Mutating a nanobody against a bacterial SET domain-containing protein

Our target is a bacterial SET domain-containing protein: MIDIASMVNTQHKFKIRRSAPGMGLGLFAVAPIRKGEFVIEYTGELISNEEADKRRHTKYLFEVDDHTTIDGAARSNAARYMNHFCKPNVEAEIEAGQINFYALRNIEAGEELGYDYGKEYIDEFIKPHGCKCPKHARKQA

Our starting binder is a 114-residue nanobody: QVQLVETGGGLVQPGGSLRLSCTASGFTARSSINTWYRQAPGKQRELVAVIIRQFRITNYTDSVRGRFTISRDNTKNMVYLQMNSLKPEDTAVYYCNVDGDDSWGQGTQVTVSS

Structure prediction before any mutation:
Amino acid sequence: MIDIASMVNTQHKFKIRRSAPGMGLGLFAVAPIRKGEFVIEYTGELISNEEADKRRHTKYLFEVDDHTTIDGAARSNAARYMNHFCKPNVEAEIEAGQINFYALRNIEAGEELGYDYGKEYIDEFIKPHGCKCPKHARKQA
Amino acid sequence: QVQLVETGGGLVQPGGSLRLSCTASGFTARSSINTWYRQAPGKQRELVAVIIRQFRITNYTDSVRGRFTISRDNTKNMVYLQMNSLKPEDTAVYYCNVDGDDSWGQGTQVTVSS
């Protein structure tokens, strides 16, 4: 399914398709999105951090606060397809227990969406293999 | 100024367990201690375990996978390393750290010997 127009907060449509080599699938805007606009929610079951620790078999956990985490493993969570970008075009905001992504700049139709996963993730999983985001794919020959 | 304090080391027989604790003093840090390293005599310091707070992802060096568990108490800003099924090759000084920062504590000695 590539059409998720039923998302409650945006009415935006997204397309899931192959991203850059080495990044797997990605999430792409179908129509333009204005700077500052709500883009998509990272949806899922709100669970305690203790319960989240028992579910470490999935990489779709996203911490909300010191006590709670969203388990985004459900198929309806299209936000899980957003890849890491060193120059992100969206960023997450935690609002009343929800993880909401907002556009950092105007985003054109067809553009891939990505956010900064953070230094800890970059250092453990990105830097050892070279960053493959659009900015860095051409940096080292 | 951050000072890292590792505790919980000791002498234990093979097959035993220890729980290491790590805290920072000198300031309250929201982004914080997320790694354990160890250094055996005559060897370079090596990463043992990491926790990535935002996604609650943990990772481990192969020699400890399945035996060691890193965990974090966000409310106390503490990080732990539960070490089970300890082996003589786990003998080392263990250090916690903030994502590859150059500031190190004194570490805590773990000795696994019959």

Numbering is sequential along each chain, with no antibody scheme applied. The site on the target combines aromatic residues (F62, Y115, Y117, Y121, F125) with acidic ones (D53, E63, D66, E120, E124) and a basic R56. The nanobody meets it mainly through CDR2. All structures and binding changes here are computational predictions, unconfirmed by measurement. Each mutant is made from, and compared with, the best design so far, which we call the working design.

1. Summary for R53K/Q54K/R56N/D99W: a large predicted setback. In the working design, binder R53 forms salt bridges with target E63 and D66, binder R56 with target D53 and E63, and binder D99 with target K119. Disturbing all these together may be too much, but the mutant cannot be placed reliably, so its contacts are unknown.

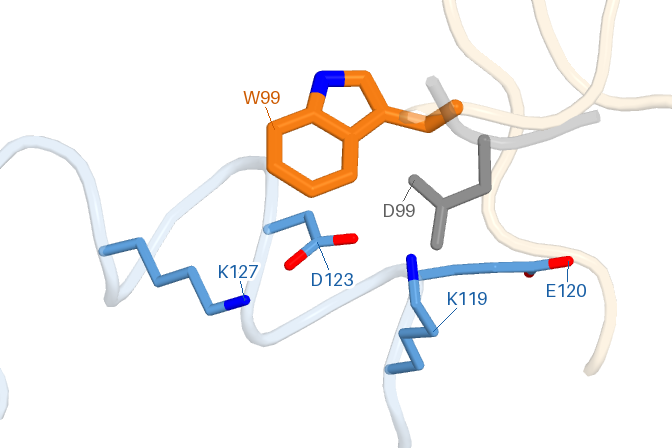
D99W overlaid on the earlier pose, with the old side chain gray, the new one orange, and target K119, E120, D123 and K127 blue. Dashes in these pictures mark polar contacts in a single prediction; a bond that most other predictions lack is treated as absent in the text.

2. N34T/I51Y/I57M/N59D is a large loss for predicted binding. Binder I57 rests against target Y121 and F125, and binder N59 hydrogen-bonds to target E124. An aspartate at 59 could repel that glutamate, though we have no dependable structure to check.

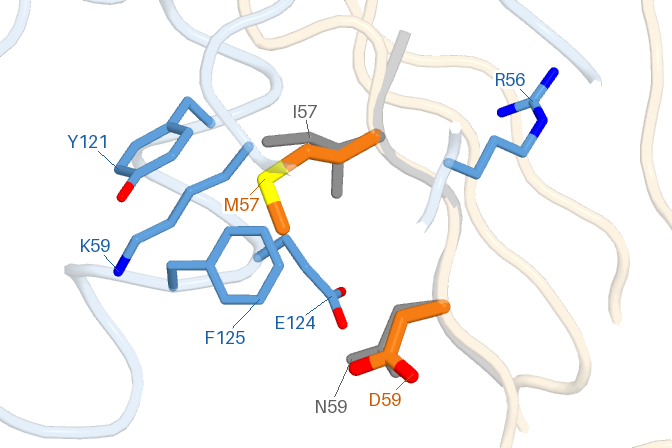
N59D and I57M overlaid on the earlier pose, near target Y121, E124 and F125.

3. The modelled interaction between the target and the R56Y/D99Q mutant suffers badly. Both mutations remove charges that form salt bridges, one in CDR2 and one in CDR3. The new geometry is uncertain, and we cannot divide the blame between them.

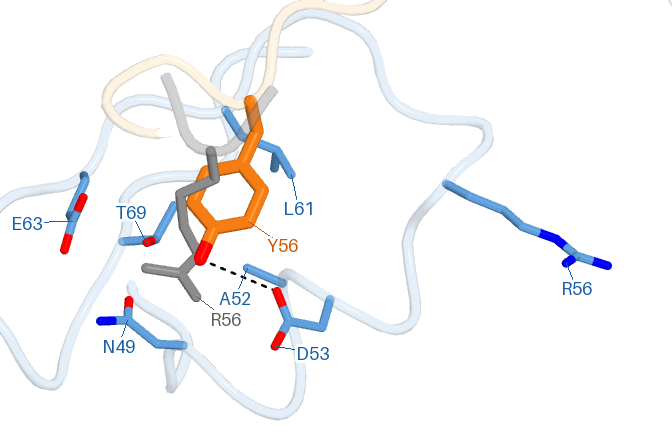
Binder R56Y among target N49, D53, R56, L61 and E63.

4. For N34E/Q54R/F55L/D99N, the computed call is strongly unfavorable. Binder F55 sits among target F62, Y115, Y117 and Y121, a space leucine may fill poorly. N34E also puts an acid where CDR1 touches target E120. Both explanations are inferred from the old contacts, since no clear binding mode emerges.

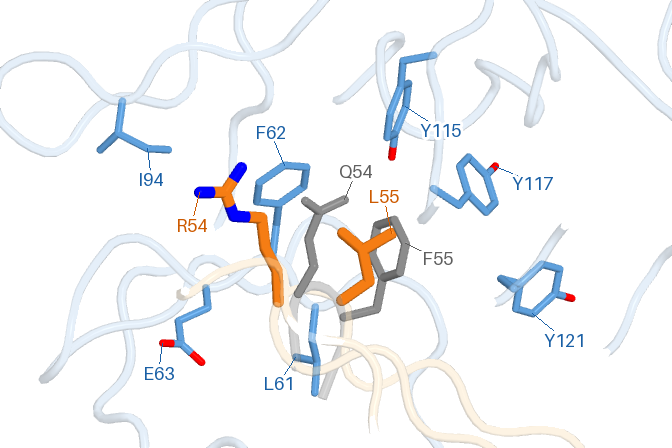
F55L and Q54R with target F62, E63, Y115, Y117 and Y121.

5. I51V/F55I/R56K/T58S: a much worse binder, by prediction. These mutations look conservative, yet the complex becomes ill defined. Isoleucine lacks the ring that binder F55 offers the target's aromatics, and lysine lacks arginine's broad hydrogen-bonding group, so preserving hydrophobicity and charge may not suffice.

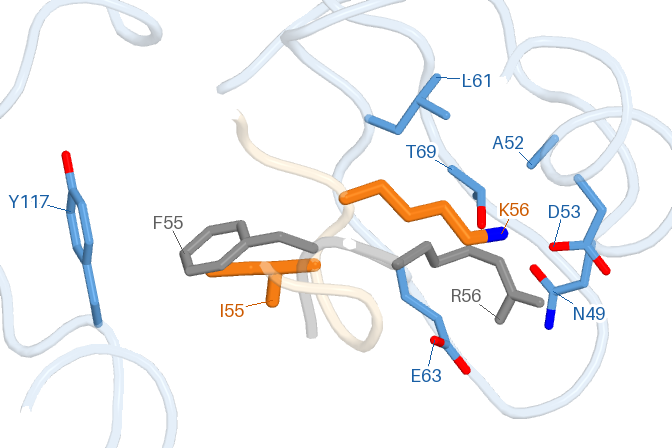
Binder R56K and F55I with target D53, L61, E63 and Y117.

6. Following F55S/T58I/N59T/D99T, predicted affinity falls sharply relative to the working design. The mutant has no settled position. Small, polar serine is unlikely to replace binder F55's aromatic packing, and the links from binder N59 to target E124 and binder D99 to target K119 are also at risk.

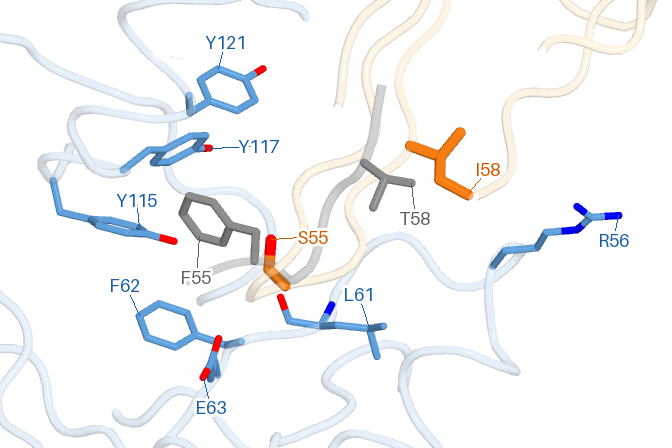
F55S and T58I with target R56, F62, Y117 and Y121.

7. Summary for V50K/F55D: a major computed setback. Binder V50 touches target E124, a plausible partner for lysine, whereas aspartate at 55 would bury a charge among aromatic rings. That makes F55D the likelier culprit, although no trustworthy pose confirms it. We are still working from the starting sequence.

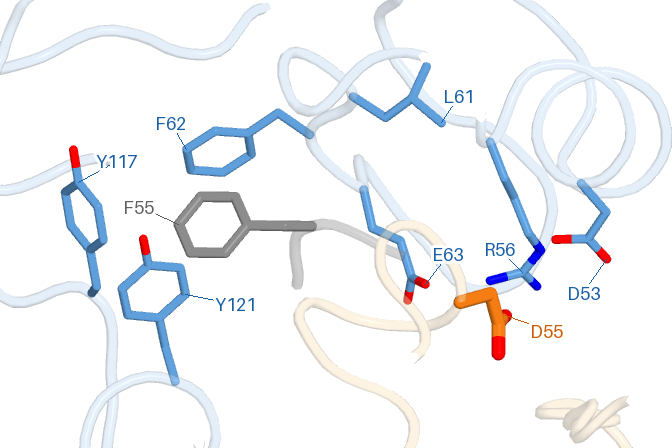
F55D overlaid on the earlier pose, with target F62, E63, Y117 and Y121.

8. V50K/I51D/R56Y/T58S is a gain for predicted binding, and all four mutations enter the working design. Binder R56 had salt bridges, but it also lay near the target's own R56. Tyrosine removes that like-charge pairing, lies against target N49, A52, D53, R56 and L61, and hydrogen-bonds to E63. Binder I51 only grazed target R56, whereas D51 forms a salt bridge with it. Binder K50 keeps the contact with target E124 and adds a hydrogen bond to the E120 backbone, while binder S58 touches target R56 less than threonine did. Elsewhere, binder R30 gains a salt bridge to target D66, and binder D99 loses its bridge to target K119. Better charge matching around the target arginine is a plausible explanation. However, R56Y, V50K and T58S each appeared in a losing mutant, so the credit belongs to the combination.

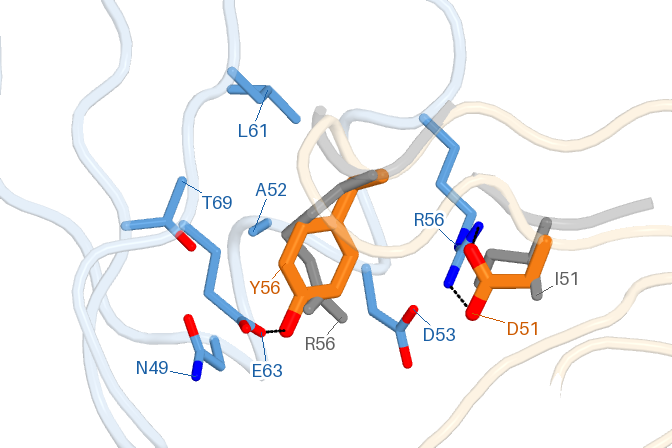
Binder R56Y and I51D with target N49, D53, R56, L61 and E63.

9. The predicted interaction with the N34R/Y56M mutant suffers severely. Binder N34 hydrogen-bonds to target E120, and arginine may be too bulky there despite its attractive charge. Methionine at 56 gives up both tyrosine's ring and its hydroxyl. Where the new side chains settle is unresolved.

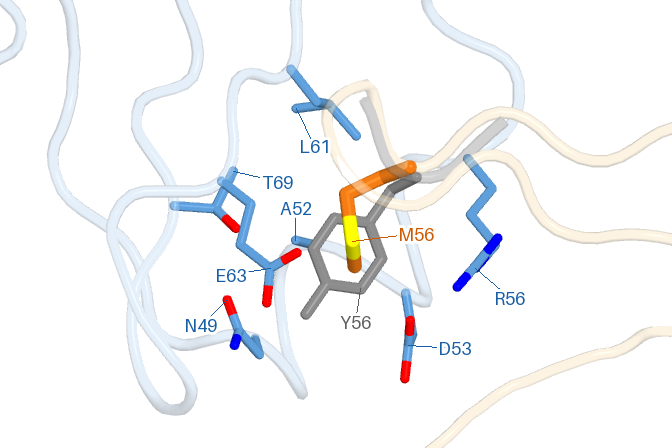
Y56M with target N49, D53, R56, L61 and E63.

10. For I52S/F55L/I57V/N59T, the modelled verdict is heavily unfavorable. Binder I52, F55 and I57 all press on target Y121, and the isoleucines also reach F125. Shrinking them together probably hollows out the hydrophobic center of the interface, though the mutant yields no reliable structure.

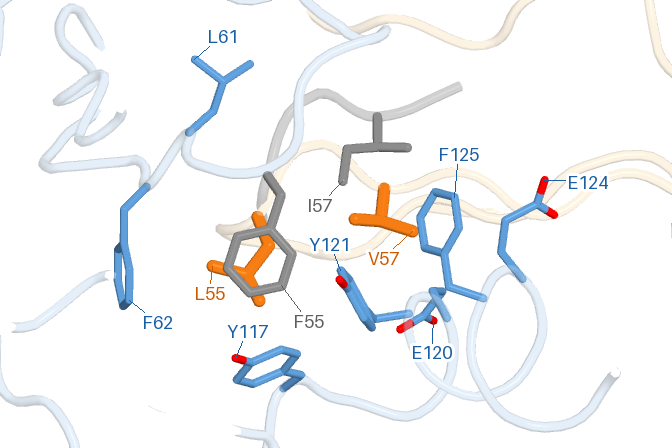
F55L and I57V with target F62, Y117, Y121 and F125.

11. R30T/Y56K: predicted to be a far worse binder. Binder T30 loses the salt bridge to target D66. Binder K56 pairs with target E63, but it covers less surface than tyrosine and returns a positive charge to the neighborhood of target R56. Binder R53 picks up bridges to target E63 and D66, apparently without making up the difference.

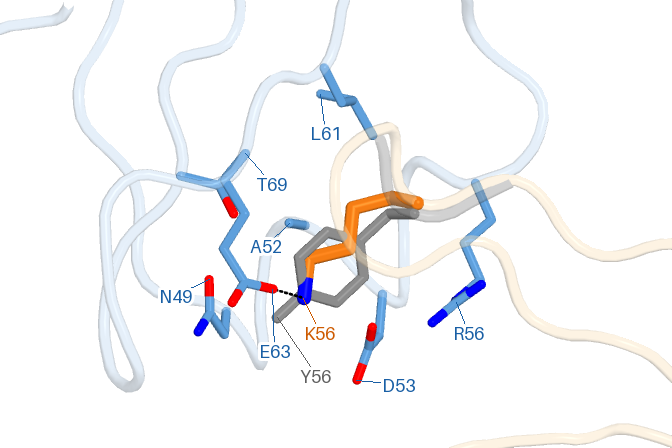
Y56K with target A52, R56, L61 and E63.

12. Following S32G/D99G, computed affinity increases, and both mutations are carried forward. Binder D99, already without its salt bridge, sat near target D123, so glycine plausibly relieves repulsion. Neither glycine makes a steady contact, nor did S32 in CDR1, and binder K50 loses its hold on target E120. The contacts do not explain what S32G contributes, if anything.

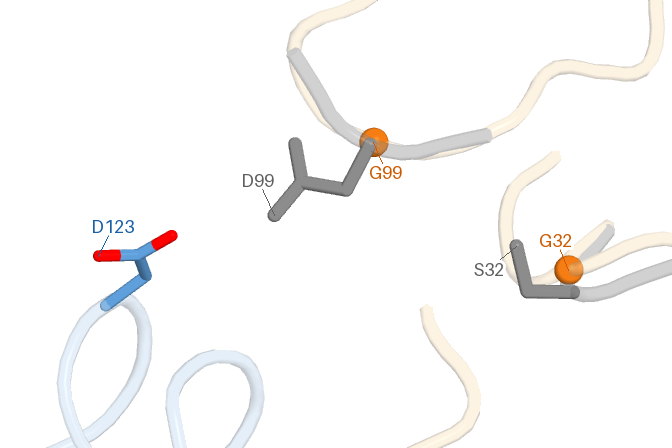
D99G and S32G, with target D123.

13. Summary for I52S/S58P: a severe predicted setback. Binder I52 nestles against target E120, Y121, E124 and F125, which serine would struggle to cover. Binder S58 hardly meets the target, but proline could distort the CDR2 backbone. Without a credible pose, both possibilities stay open.

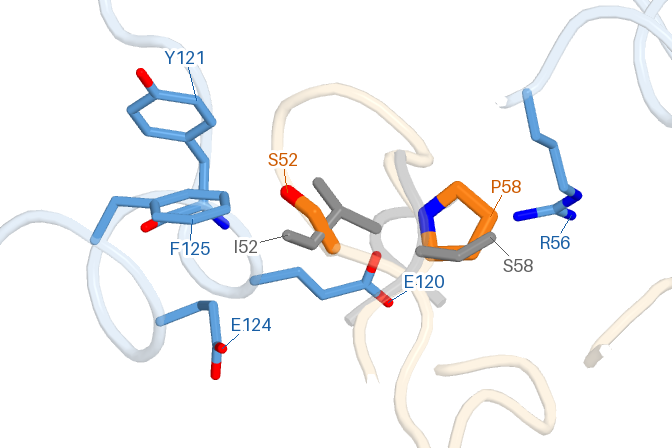
I52S and S58P overlaid on the earlier pose, with target R56, E120, Y121, E124 and F125.

14. N34E/D51I/Q54R/S58T is a heavy loss for modelled binding. Reverting binder D51 removes the charge that pairs with target R56, and binder E34 would face acidic target E120. Binder Q54, which lies on target F62 and bonds to the E63 backbone, is replaced too. The resulting arrangement is too uncertain to single out a cause.

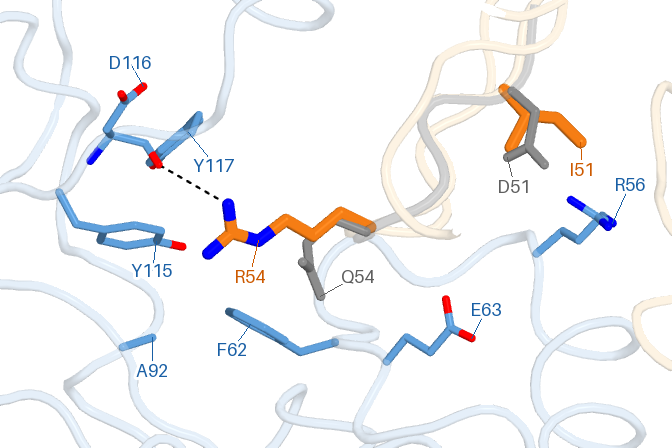
Q54R and D51I with target R56, F62, E63 and Y115.

15. The computed interaction with the R30Y/F55K mutant suffers greatly. Binder R30 now bridges target E63 and D66, which neutral tyrosine cannot do, and lysine at 55 would bring charge into the aromatic cluster. Either could explain why no convincing complex appears.

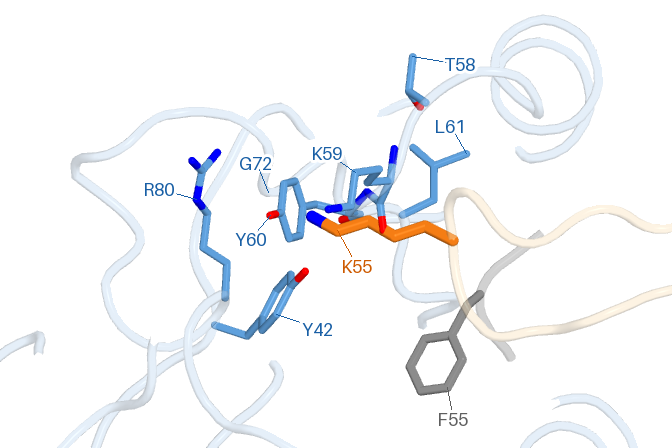
F55K overlaid on the earlier pose, with target Y42, K59, Y60 and L61.

16. For Y56L/S58R, the predicted call is very unfavorable. Leucine cannot reproduce binder Y56's hydrogen bonds to target N49 and E63, and an arginine at binder position 58 could repel target R56. We are reasoning from the working design, because the mutant's placement is doubtful.

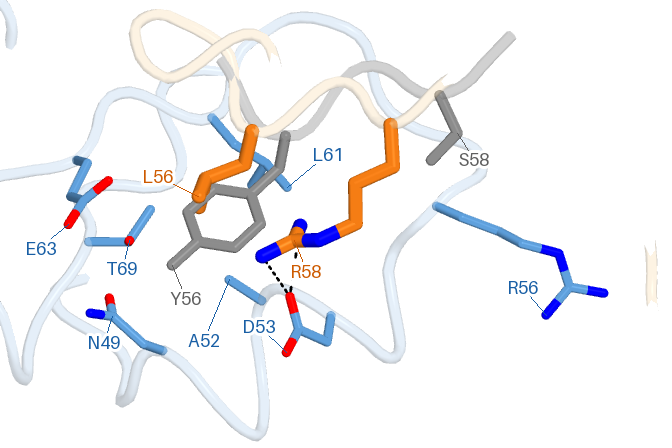
Y56L and S58R with target N49, D53, R56 and E63.

17. D51T/F55I/Y56G/I57W: expected to bind far worse. This strips CDR2 of its salt bridge to target R56 and its rings at 55 and 56, while tryptophan may crowd target Y121 and F125. The new contacts cannot be established.

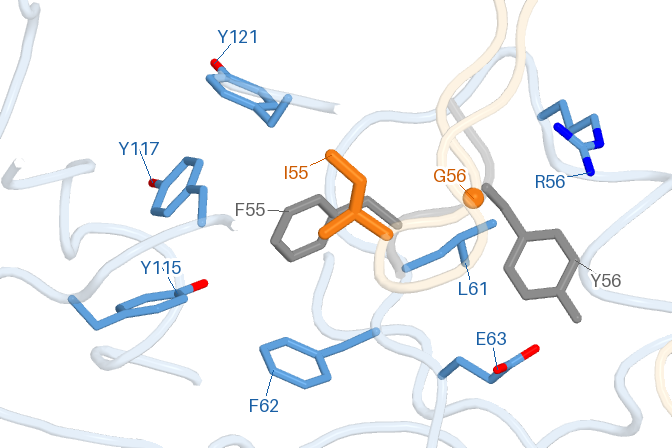
Y56G and F55I overlaid on the earlier pose, with target R56, F62, E63 and Y121.

18. Following D51I/I52F/Q54E/F55Y, predicted affinity drops steeply. The binder loses its partner for target R56, gains an acid near target E63, and enlarges two side chains that contact target Y121. Charge mismatch and crowding are both plausible, though no firm pose distinguishes them.

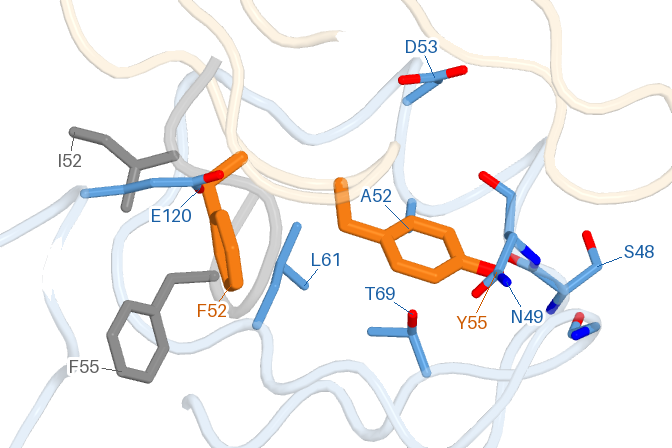
I52F and F55Y overlaid on the earlier pose, with target N49, D53, L61 and E120.

The best design overall is mutant 12, which carries S32G/V50K/I51D/R56Y/T58S/D99G and is predicted to bind far better than the start, with a confidently modelled interface: QVQLVETGGGLVQPGGSLRLSCTASGFTARSGINTWYRQAPGKQRELVAKDIRQFYISNYTDSVRGRFTISRDNTKNMVYLQMNSLKPEDTAVYYCNVGGDDSWGQGTQVTVSS

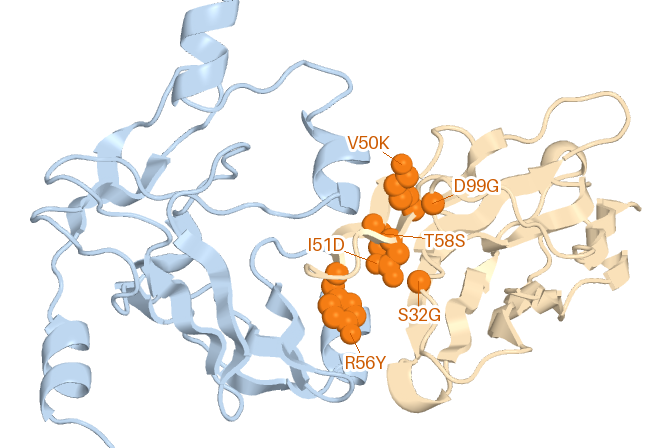
The final complex, with the target pale blue, the binder pale orange, and side chains that differ from the start as orange spheres.

So what does this target want? The predictions favor a hydrophobic CDR2 core, with binder I52, F55 and I57 covering target F62, Y117, Y121 and F125. Beside it, binder Q54 pairs backbone to backbone with target E63. Every mutant that alters these residues fares much worse, although always in company with other mutations.

Around target R56, the predictions favor an acid at binder position 51 together with a tyrosine at 56 that both packs and hydrogen-bonds. The target's acids are met by basic or polar binder residues: R30 for E63 and D66, N34 and R53 for E120, and K50 and N59 for E124. Glycines at binder positions 32 and 99 are favored as a pair.

What the predictions discourage is shrinking or charging the hydrophobic core, giving up the tyrosine at 56, and placing like charges together, whether a base beside target R56 or an acid beside target E120, D123 or E124.